# Nanobody substitutions at the surface of a Virgibacillus glutaredoxin family protein

The binder covers a mixed surface on a glutaredoxin family protein from Virgibacillus: a glycine-rich loop, a neighboring strand with exposed hydrophobic side chains, and a helix bearing positive charge.

Target sequence: MNERNVIVYVSDDCSQCDKLLAHLNTLNVNFQTKNVSENHEYMEQLQEKGVFGTPVTFVDDQMVLGLQKNKINRILSAGNQGSTFFSSEYGSY

Starting nanobody (VHH) sequence: EVQLVESGGGLVQAGESLRLSCAASGSISNIKIMGWYRQPPGKQREGVAAIDDDGFTMYAESVKGRFAISKANAKNTVYLQMNSLRPEDTAVYYCKVVTSTGSYWGQGTQVTVSS

Backbone model:
Amino acid sequence: MNERNVIVYVSDDCSQCDKLLAHLNTLNVNFQTKNVSENHEYMEQLQEKGVFGTPVTFVDDQMVLGLQKNKINRILSAGNQGSTFFSSEYGSY
Amino acid sequence: EVQLVESGGGLVQAGESLRLSCAASGSISNIKIMGWYRQPPGKQREGVAAIDDDGFTMYAESVKGRFAISKANAKNTVYLQMNSLRPEDTAVYYCKVVTSTGSYWGQGTQVTVSS
């Protein structure tokens, strides 16, 4: 339902990454995962974007460092003009 | 344009500390992220620490607990406190600033840690 381009960079053995992915799953948002532990090119992409740790979420061109659930929710809500509340993310607004 | 001026590098002994600073000037509205990168001899540039506009910090695993990033918003300045330095921390350290319109790099400052 959401039309945003959401990309999450993650790494192996990353508990904050696991929590972030669980959060995104509750938002009913399509997203891609890029694991920097599995593909060196993803590590290079992070460096070019000025990011060097995981998790990192990109919503379109907006970058969110680490596990910042409320910041992700704010960015998604701003792009969904006229949207009210997501039932799966109550309290994040 | 954004101009970045780094300072604080130098030669120190293992176990000692250094404090880097980077002042941003010019067209600097809408700073989203300020951070530090380093390029060790013969290696690719790697991220060290970043701080976003909400004050959230992120560190490379290799420096967690030893390095601390902070900023002074009124001065558009980011700092990197580097404690318990090791020879493998030897690198050129670069400041990076990400704004809503682009990203900008400093010229780099050399940090050399002798064993």
């Amino acid at each position: 339902m959401n039309e945003r381009n959401v990309i999450v960079y993650v790494s192996d053995d990353c508990s904050q990454c696991d929590k972030l992915l669980a959060h995104l799953n509750t938002l009913n948002v399509n997203f891609q995962t890029k694991n920097v532990s599995e593909n060196h090119e993803y590590m290079e992409q992070l460096q070019e974007k000025g990011v060097f740790g995981t998790p990192v979420t990109f919503v379109d061109d907006q970058m969110v460092l680490g596990l910042q659930k409320n910041k992700i929710n704010r960015i998604l809500s701003a792009g969904n003009q006229g949207s009210t509340f997501f039932s799966s993310e109550y309290g994040s607004y | 344009e954004v101009q970045l001026v780094e300072s604080g590098g130098g030669l120190v002994q293992a176990g000692e500390s250094l404090r880097l600073s980077c002042a941003a000037s010019g067209s600097i509205s809408n700073i989203k992220i300020m951070g530090w990168y380093r390029q060790p001899p013969g290696k690719q540039r790697e991220g060290v620490a970043a701080i976003d506009d909400d004050g959230f910090t992120m560190y490379a695993e290799s420096v967690k607990g030893r390095f601390a990033i902070s900023k002074a918003n009124a001065k558009n300045t980011v700092y990197l406190q580097m404690n318990s330095l090791r020879p493998e921390d030897t690198a050129v350290y670069y400041c990076k600033v990400v704004t809503s319109t682009g990203s900008y790099w400093g010229q780099g400052t050399q940090v050399t840690v002798s064993s």

All structures and binding outcomes here are computed predictions, and none comes from an assay. Numbering runs sequentially along each chain rather than following an antibody scheme. Every substitution is in the binder, and each design is compared with the incumbent, the best design up to that point.

At the start, binder Y37, A50, M58 and K96 meet the target's loop around G50 and F52. Binder I33 and F56 lie against the strand carrying target M63 and L65, while binder D52, D53 and D54 face the helix carrying target K71 and R74.

## CDR contacts across the loop, strand and helix

The prediction for S100→R, in CDR3, is that binding goes down. The serine has no steady target contact, and the arginine variant yields no reliable pose, so contacts do not explain the decline.

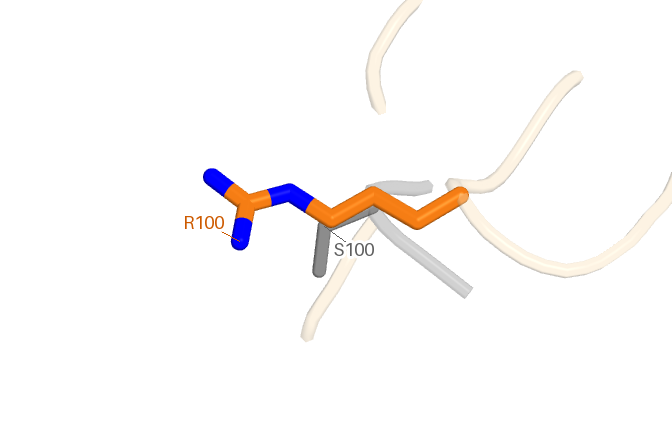
S100→R, with no target residue near enough to draw; close-ups show old side chains in gray, new ones in orange and target residues in blue. Throughout, dashed lines are the polar contacts of just the one model drawn; the text follows the consensus of the predictions, so the two can differ.

Given D53→S and M58→L in CDR2, the binder is expected to bind the target less well. The aspartate forms a salt bridge with target K71, and the methionine lies against target F52, G53 and T54. The variant cannot be placed confidently, and either the lost charge or the shorter, branched leucine could be responsible.

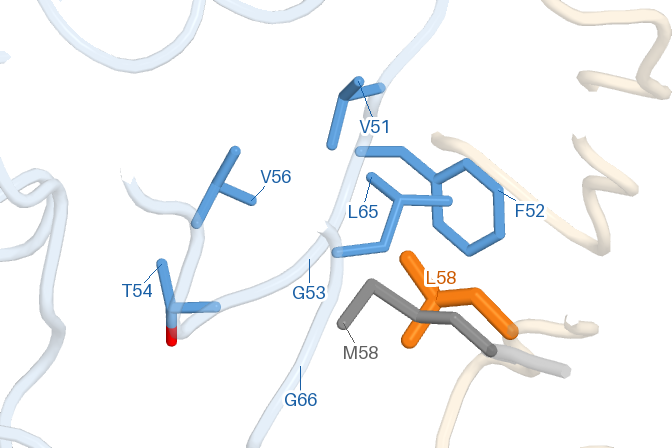
M58→L beside target F52, G53 and T54.

Applied to the incumbent, I33→F in CDR1 is predicted to disfavor binding. The isoleucine rests on target M63 and L65, whereas the variant has no dependable pose. A rigid ring may be hard to accommodate among these neighbors.

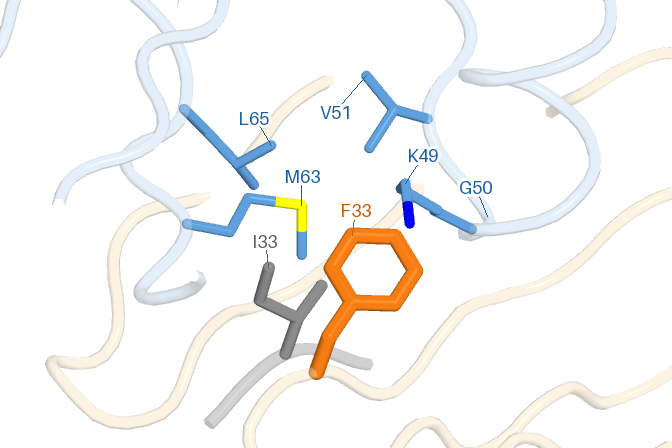
I33→F near target G50, V51, M63 and L65.

V98→I, in CDR3, is classed as roughly neutral for predicted affinity. The valine makes no consistent contact, and the extra carbon of isoleucine reaches target M63. That small addition appears to matter little, and the starting design remains the incumbent.

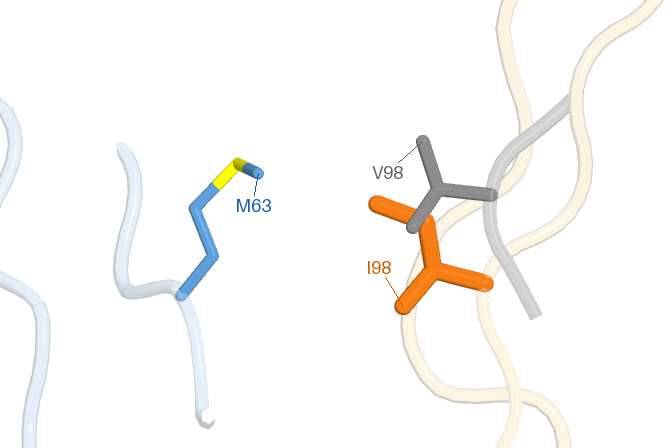
V98→I next to target M63.

Between the incumbent and the variant with I33→M and A50→L, the variant is the better predicted binder. In CDR1, methionine keeps the contacts with target M63 and L65 and extends to G50 and V51. In CDR2, leucine adds target V51 to the F52 contact that alanine makes. Both plausibly fill hydrophobic space between loop and strand, although their shares cannot be separated. Both are carried forward.

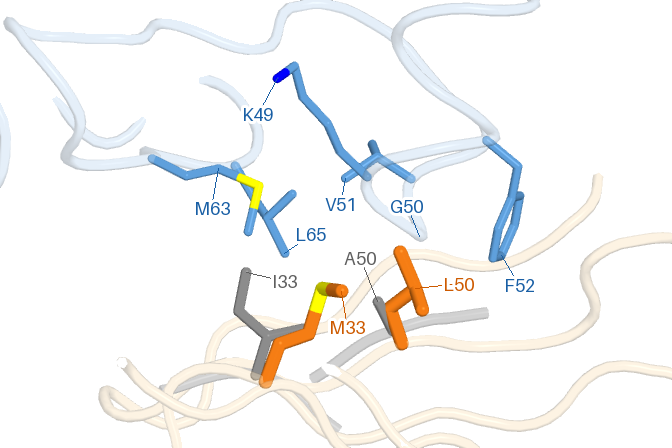
I33→M and A50→L among target G50, V51, F52, M63 and L65.

## The strand edge and the basic helix

The combination of K32→Q in CDR1 and D54→W in CDR2 helps modelled binding. The lysine has no steady partner, but glutamine hydrogen-bonds to the backbone of target D61 and M63 and touches Q62. Tryptophan gives up the aspartate's salt bridges with target K71 and R74 and packs against N70, K71 and R74. Long basic side chains can suit an aromatic partner, since they offer both aliphatic stems and cationic tips. Elsewhere, binder K96 gains a hydrogen bond to the target E48 backbone, and binder M33 leaves target L65. The pair enters the incumbent, with the credit undivided.

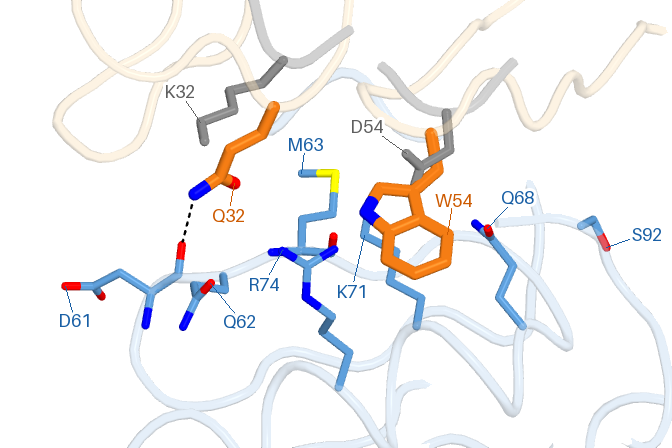
K32→Q and D54→W with target D61, Q62, M63, K71 and R74.

For W54→L with S100→Q, the forecast is that binding falls sharply. Of the tryptophan's partners, leucine retains only target K71, while glutamine loses the serine's marginal contact with target D61. Binder Q32 and K96 also lose their bonds to target D61 and E48, although binder M33 regains target L65. Reduced coverage of the helix is a plausible cause, but it is not isolated.

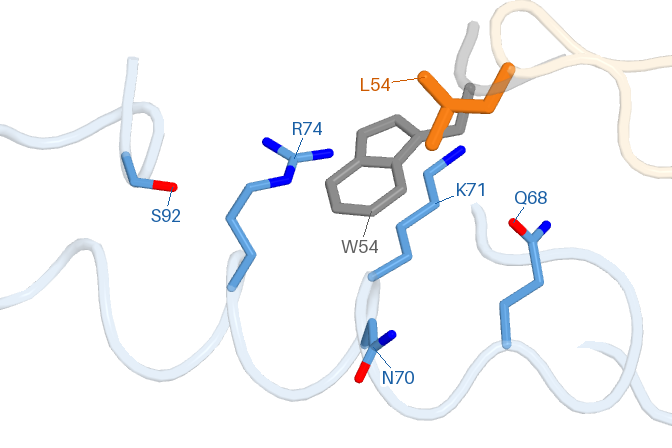
W54→L facing target N70, K71 and R74.

With Y59→I in CDR2, the binder will likely bind about as well as before. Either side chain only grazes target F52. Binder M33 regains target L65 and binder Q32 loses its strand contacts, suggesting that these details can shift at little net cost. The incumbent keeps Y59.

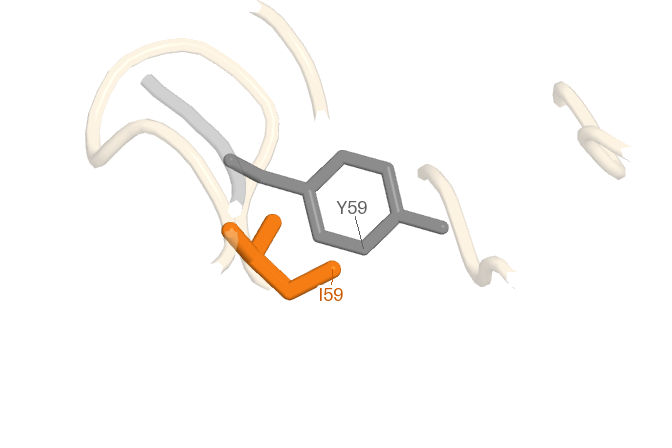
Y59→I, with no target residue near enough to draw.

Introduced into the incumbent, Q32→N disfavors predicted binding. Asparagine has the same amide on a side chain one carbon shorter, and it makes none of the glutamine's contacts with target D61, Q62 and M63. Binder L50, D52 and K96 also lose contacts with target V51, L65 and E48, respectively. Reach may matter, but since the Y59→I design sheds the same glutamine contacts without a clear penalty, the wider loosening may contribute.

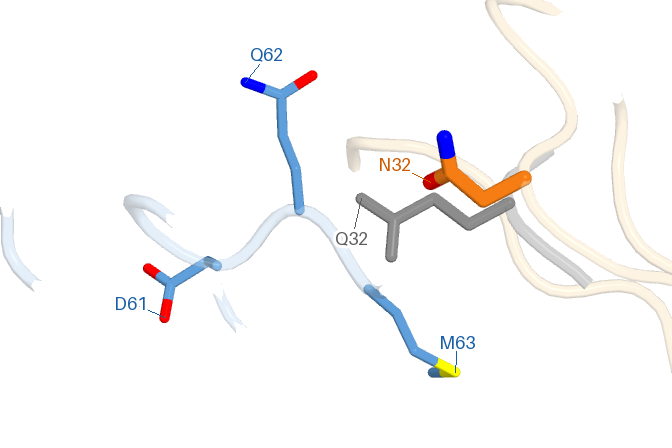
Q32→N beside target D61, Q62 and M63.

## CDR2 and its partners from loop to helix

The CDR2 pair D52→L and F56→S is classed as strongly reducing computed affinity. The aspartate hydrogen-bonds to target Q68, forms a salt bridge with K71 and touches L65, while the phenylalanine covers target L65, G66 and Q68. No credible pose emerges for the variant, which removes both a charged anchor and the aromatic surface beside it.

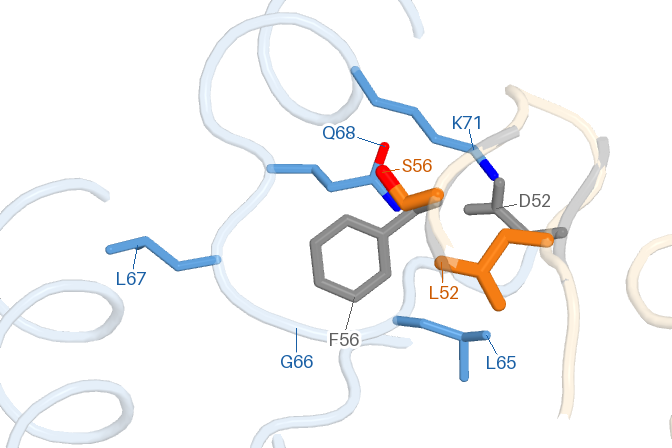
D52→L and F56→S, overlaid on the earlier design's pose, near target L65, G66, Q68 and K71.

Of the incumbent and the design with D53→W and W54→S, the incumbent is predicted to bind far better. The new tryptophan trades a salt bridge with target K71 for packing on K71, S83 and F85. Serine hydrogen-bonds to target Q68 but abandons the packing on N70, K71 and R74, and binder Q32 loses target Q62 and M63. A ring at the adjacent position apparently cannot make up for these losses.

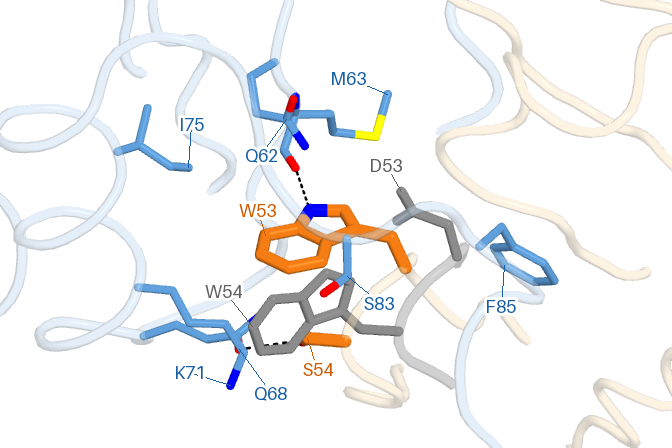
D53→W and W54→S with target Q68, K71, S83 and F85.

The L50→G substitution hurts predicted binding. In the incumbent, leucine touches target V51, F52 and L65, whereas glycine scarcely reaches F52. Binder Q32 also loses target Q62. This single change supports the inference that the position benefits from hydrophobic bulk.

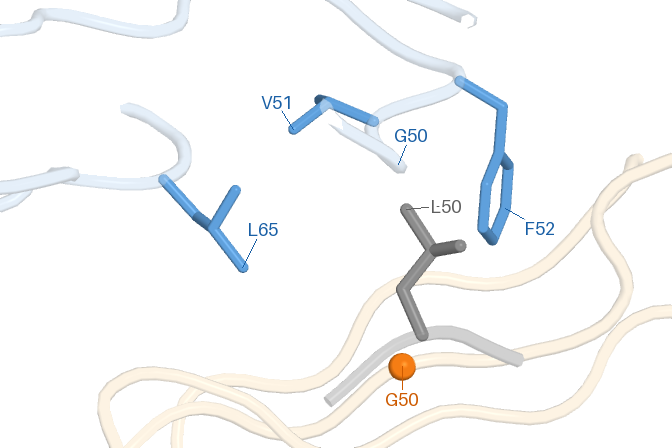
L50→G opposite target V51, F52 and L65.

The call for L50→A with W54→D, which restores both starting residues, is that modelled binding declines. Alanine keeps only target F52, and binder D52 loses target L65. The restored aspartate again forms salt bridges with target K71 and R74 in place of the ring's packing, but these evidently do not offset what the two larger side chains supply together.

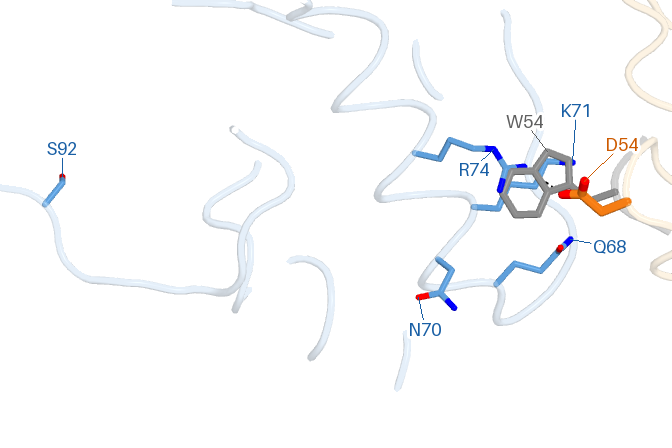
W54→D facing target N70, K71 and R74.

If the binder receives D52→S alone, it is expected to bind much less well. The aspartate engages target L65, Q68 and K71, and the serine variant has no trustworthy pose. Serine can form hydrogen bonds but is shorter and uncharged, which suggests that a carboxylate reaching both Q68 and K71 is central to this interface.

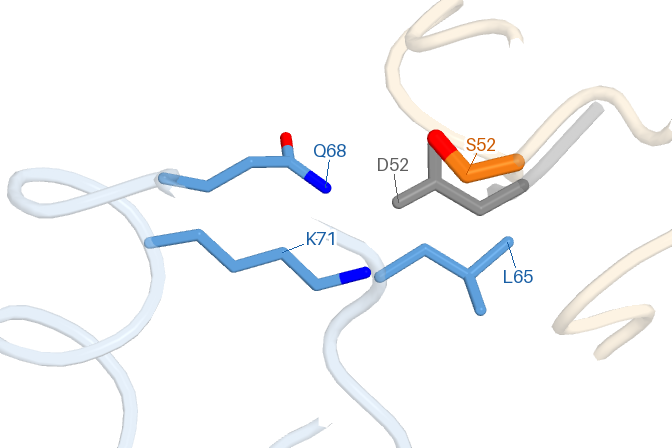
D52→S near target L65, Q68 and K71.

## Side-chain size and polarity over the loop and strand

Applied together, F56→L and V98→I are predicted to disfavor binding. Leucine keeps target L65 and Q68 but loses G66, and binder Q32 loses its strand contacts. Valine and isoleucine alike only brush target K49 and M63. Because V98→I is about neutral in the starting design, the missing ring is the likelier cause, as a flat ring can lie closely over a glycine.

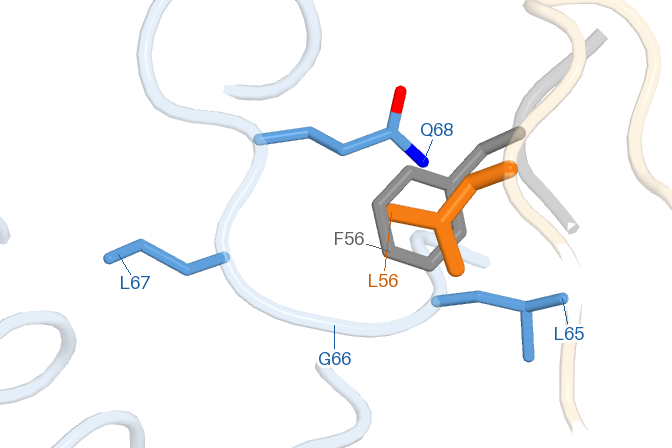
F56→L over target L65, G66 and Q68.

L50→E with W54→Y falls in the strongly affinity-reducing class, as computed. Glutamate still touches target F52 and L65 but loses V51 and puts a charge among nonpolar groups. Tyrosine packs on target K71 and R74 and hydrogen-bonds to R74, yet misses N70. Binder Q32 and K96 lose target Q62 and E48. The cost of burying a charge is a reasonable explanation, though the smaller ring may share responsibility.

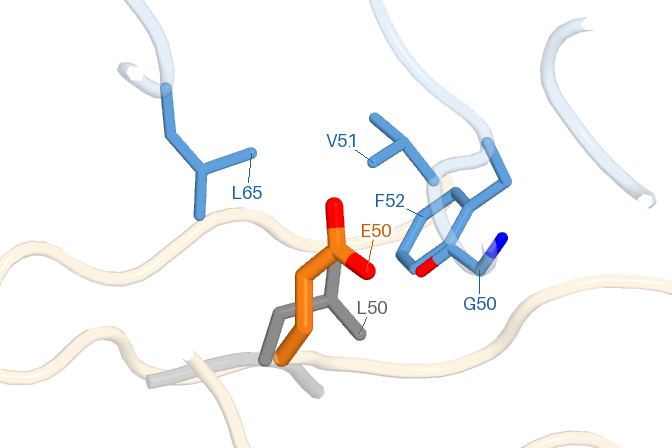
L50→E among target V51, F52 and L65.

Of the incumbent and the M33→F variant, the better predicted binder is the variant. By this stage the methionine packs steadily only on target G50, whereas phenylalanine spans G50, V51, M63 and L65. Binder Q32 loses target Q62 and M63, and binder L50 loses target V51, but F33 is carried forward. The same residue fares worse in the starting design, so its benefit seems to depend on one or more of binder Q32, L50 and W54.

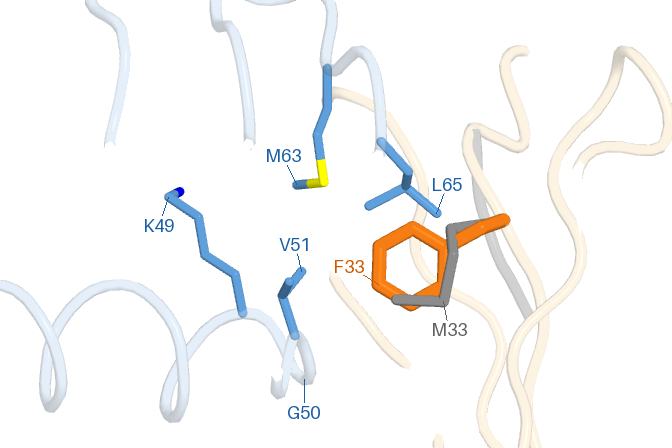
M33→F among target G50, V51, M63 and L65.

The combination of L50→K and F56→Y greatly hurts modelled binding. The leucine packs on target F52 and L65, and the phenylalanine on target L65, G66 and Q68, but the variant cannot be positioned with confidence. A charge in a hydrophobic site and an added hydroxyl on a closely packed ring are both possible causes.

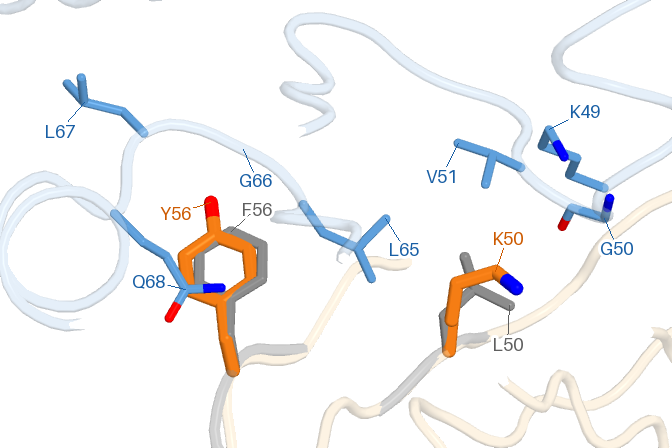
L50→K and F56→Y, overlaid on the earlier design's pose, near target V51, L65, G66 and Q68.

For F33→K with F56→I, the prediction is that binding drops steeply. The ring at binder position 33 joins the target's loop to its strand, and the ring at 56 covers target L65, G66 and Q68. The variant lacks a convincing pose, plausibly because it removes both rings and places a charge against a nonpolar surface.

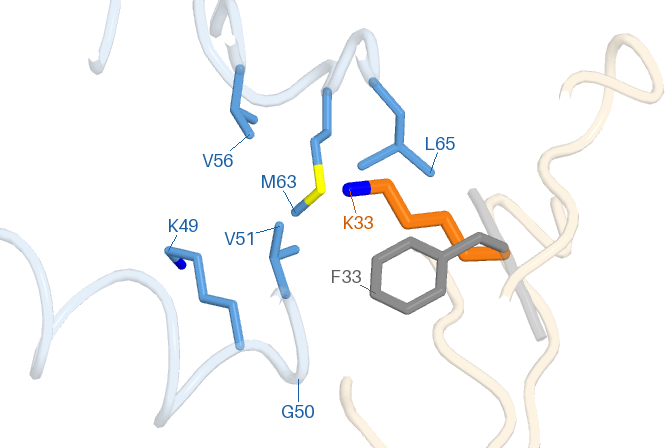
F33→K, overlaid on the earlier design's pose, near target G50, V51, M63 and L65.

## The resulting interface

The best design overall carries K32→Q, I33→F, A50→L and D54→W. It is predicted to bind far better than the starting design, and its modelled interface is of moderate confidence.

Final sequence: EVQLVESGGGLVQAGESLRLSCAASGSISNIQFMGWYRQPPGKQREGVALIDDWGFTMYAESVKGRFAISKANAKNTVYLQMNSLRPEDTAVYYCKVVTSTGSYWGQGTQVTVSS

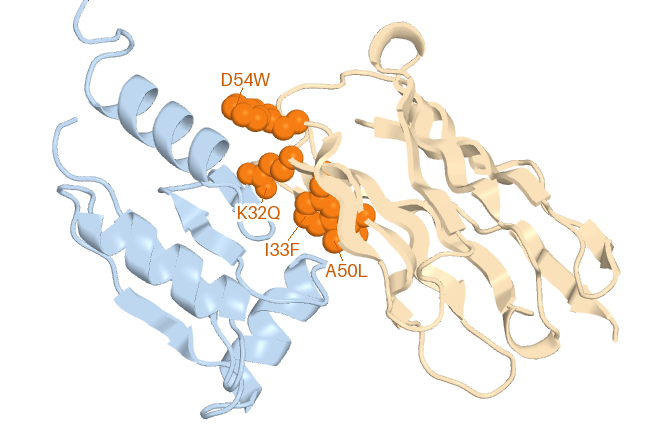
The whole final complex, with the target in pale blue, the binder in pale orange and side chains that differ from the start as orange spheres.

The predictions favor hydrophobic coverage of target G50, V51, F52, M63 and L65. Binder L50 and F33 provide it, with the ring at 33 favored only alongside the other retained substitutions. Binder F56 extends the coverage over target G66 and Q68. Binder M58 rests on target F52 and G53, and framework Y37 hydrogen-bonds to the target G50 backbone.

Toward the helix, the predictions favor carboxylates beside a broad aromatic ring. Binder D52 engages target Q68 and K71, D53 also pairs with K71, and W54 lies across N70, K71 and R74. The support for D52 is direct, whereas that for D53 and W54 comes from combined substitutions. At the strand edge, glutamine is preferred to asparagine at binder position 32, where it reaches the target D61 backbone.

The predictions argue against removing the carboxylate at binder 52, shrinking 50, placing charge at 33 or 50, and replacing the rings at 54 and 56, although the last two points rest on paired changes. Isoleucine at 59 or 98 offers no clear predicted gain, and arginine at 100 is disfavored.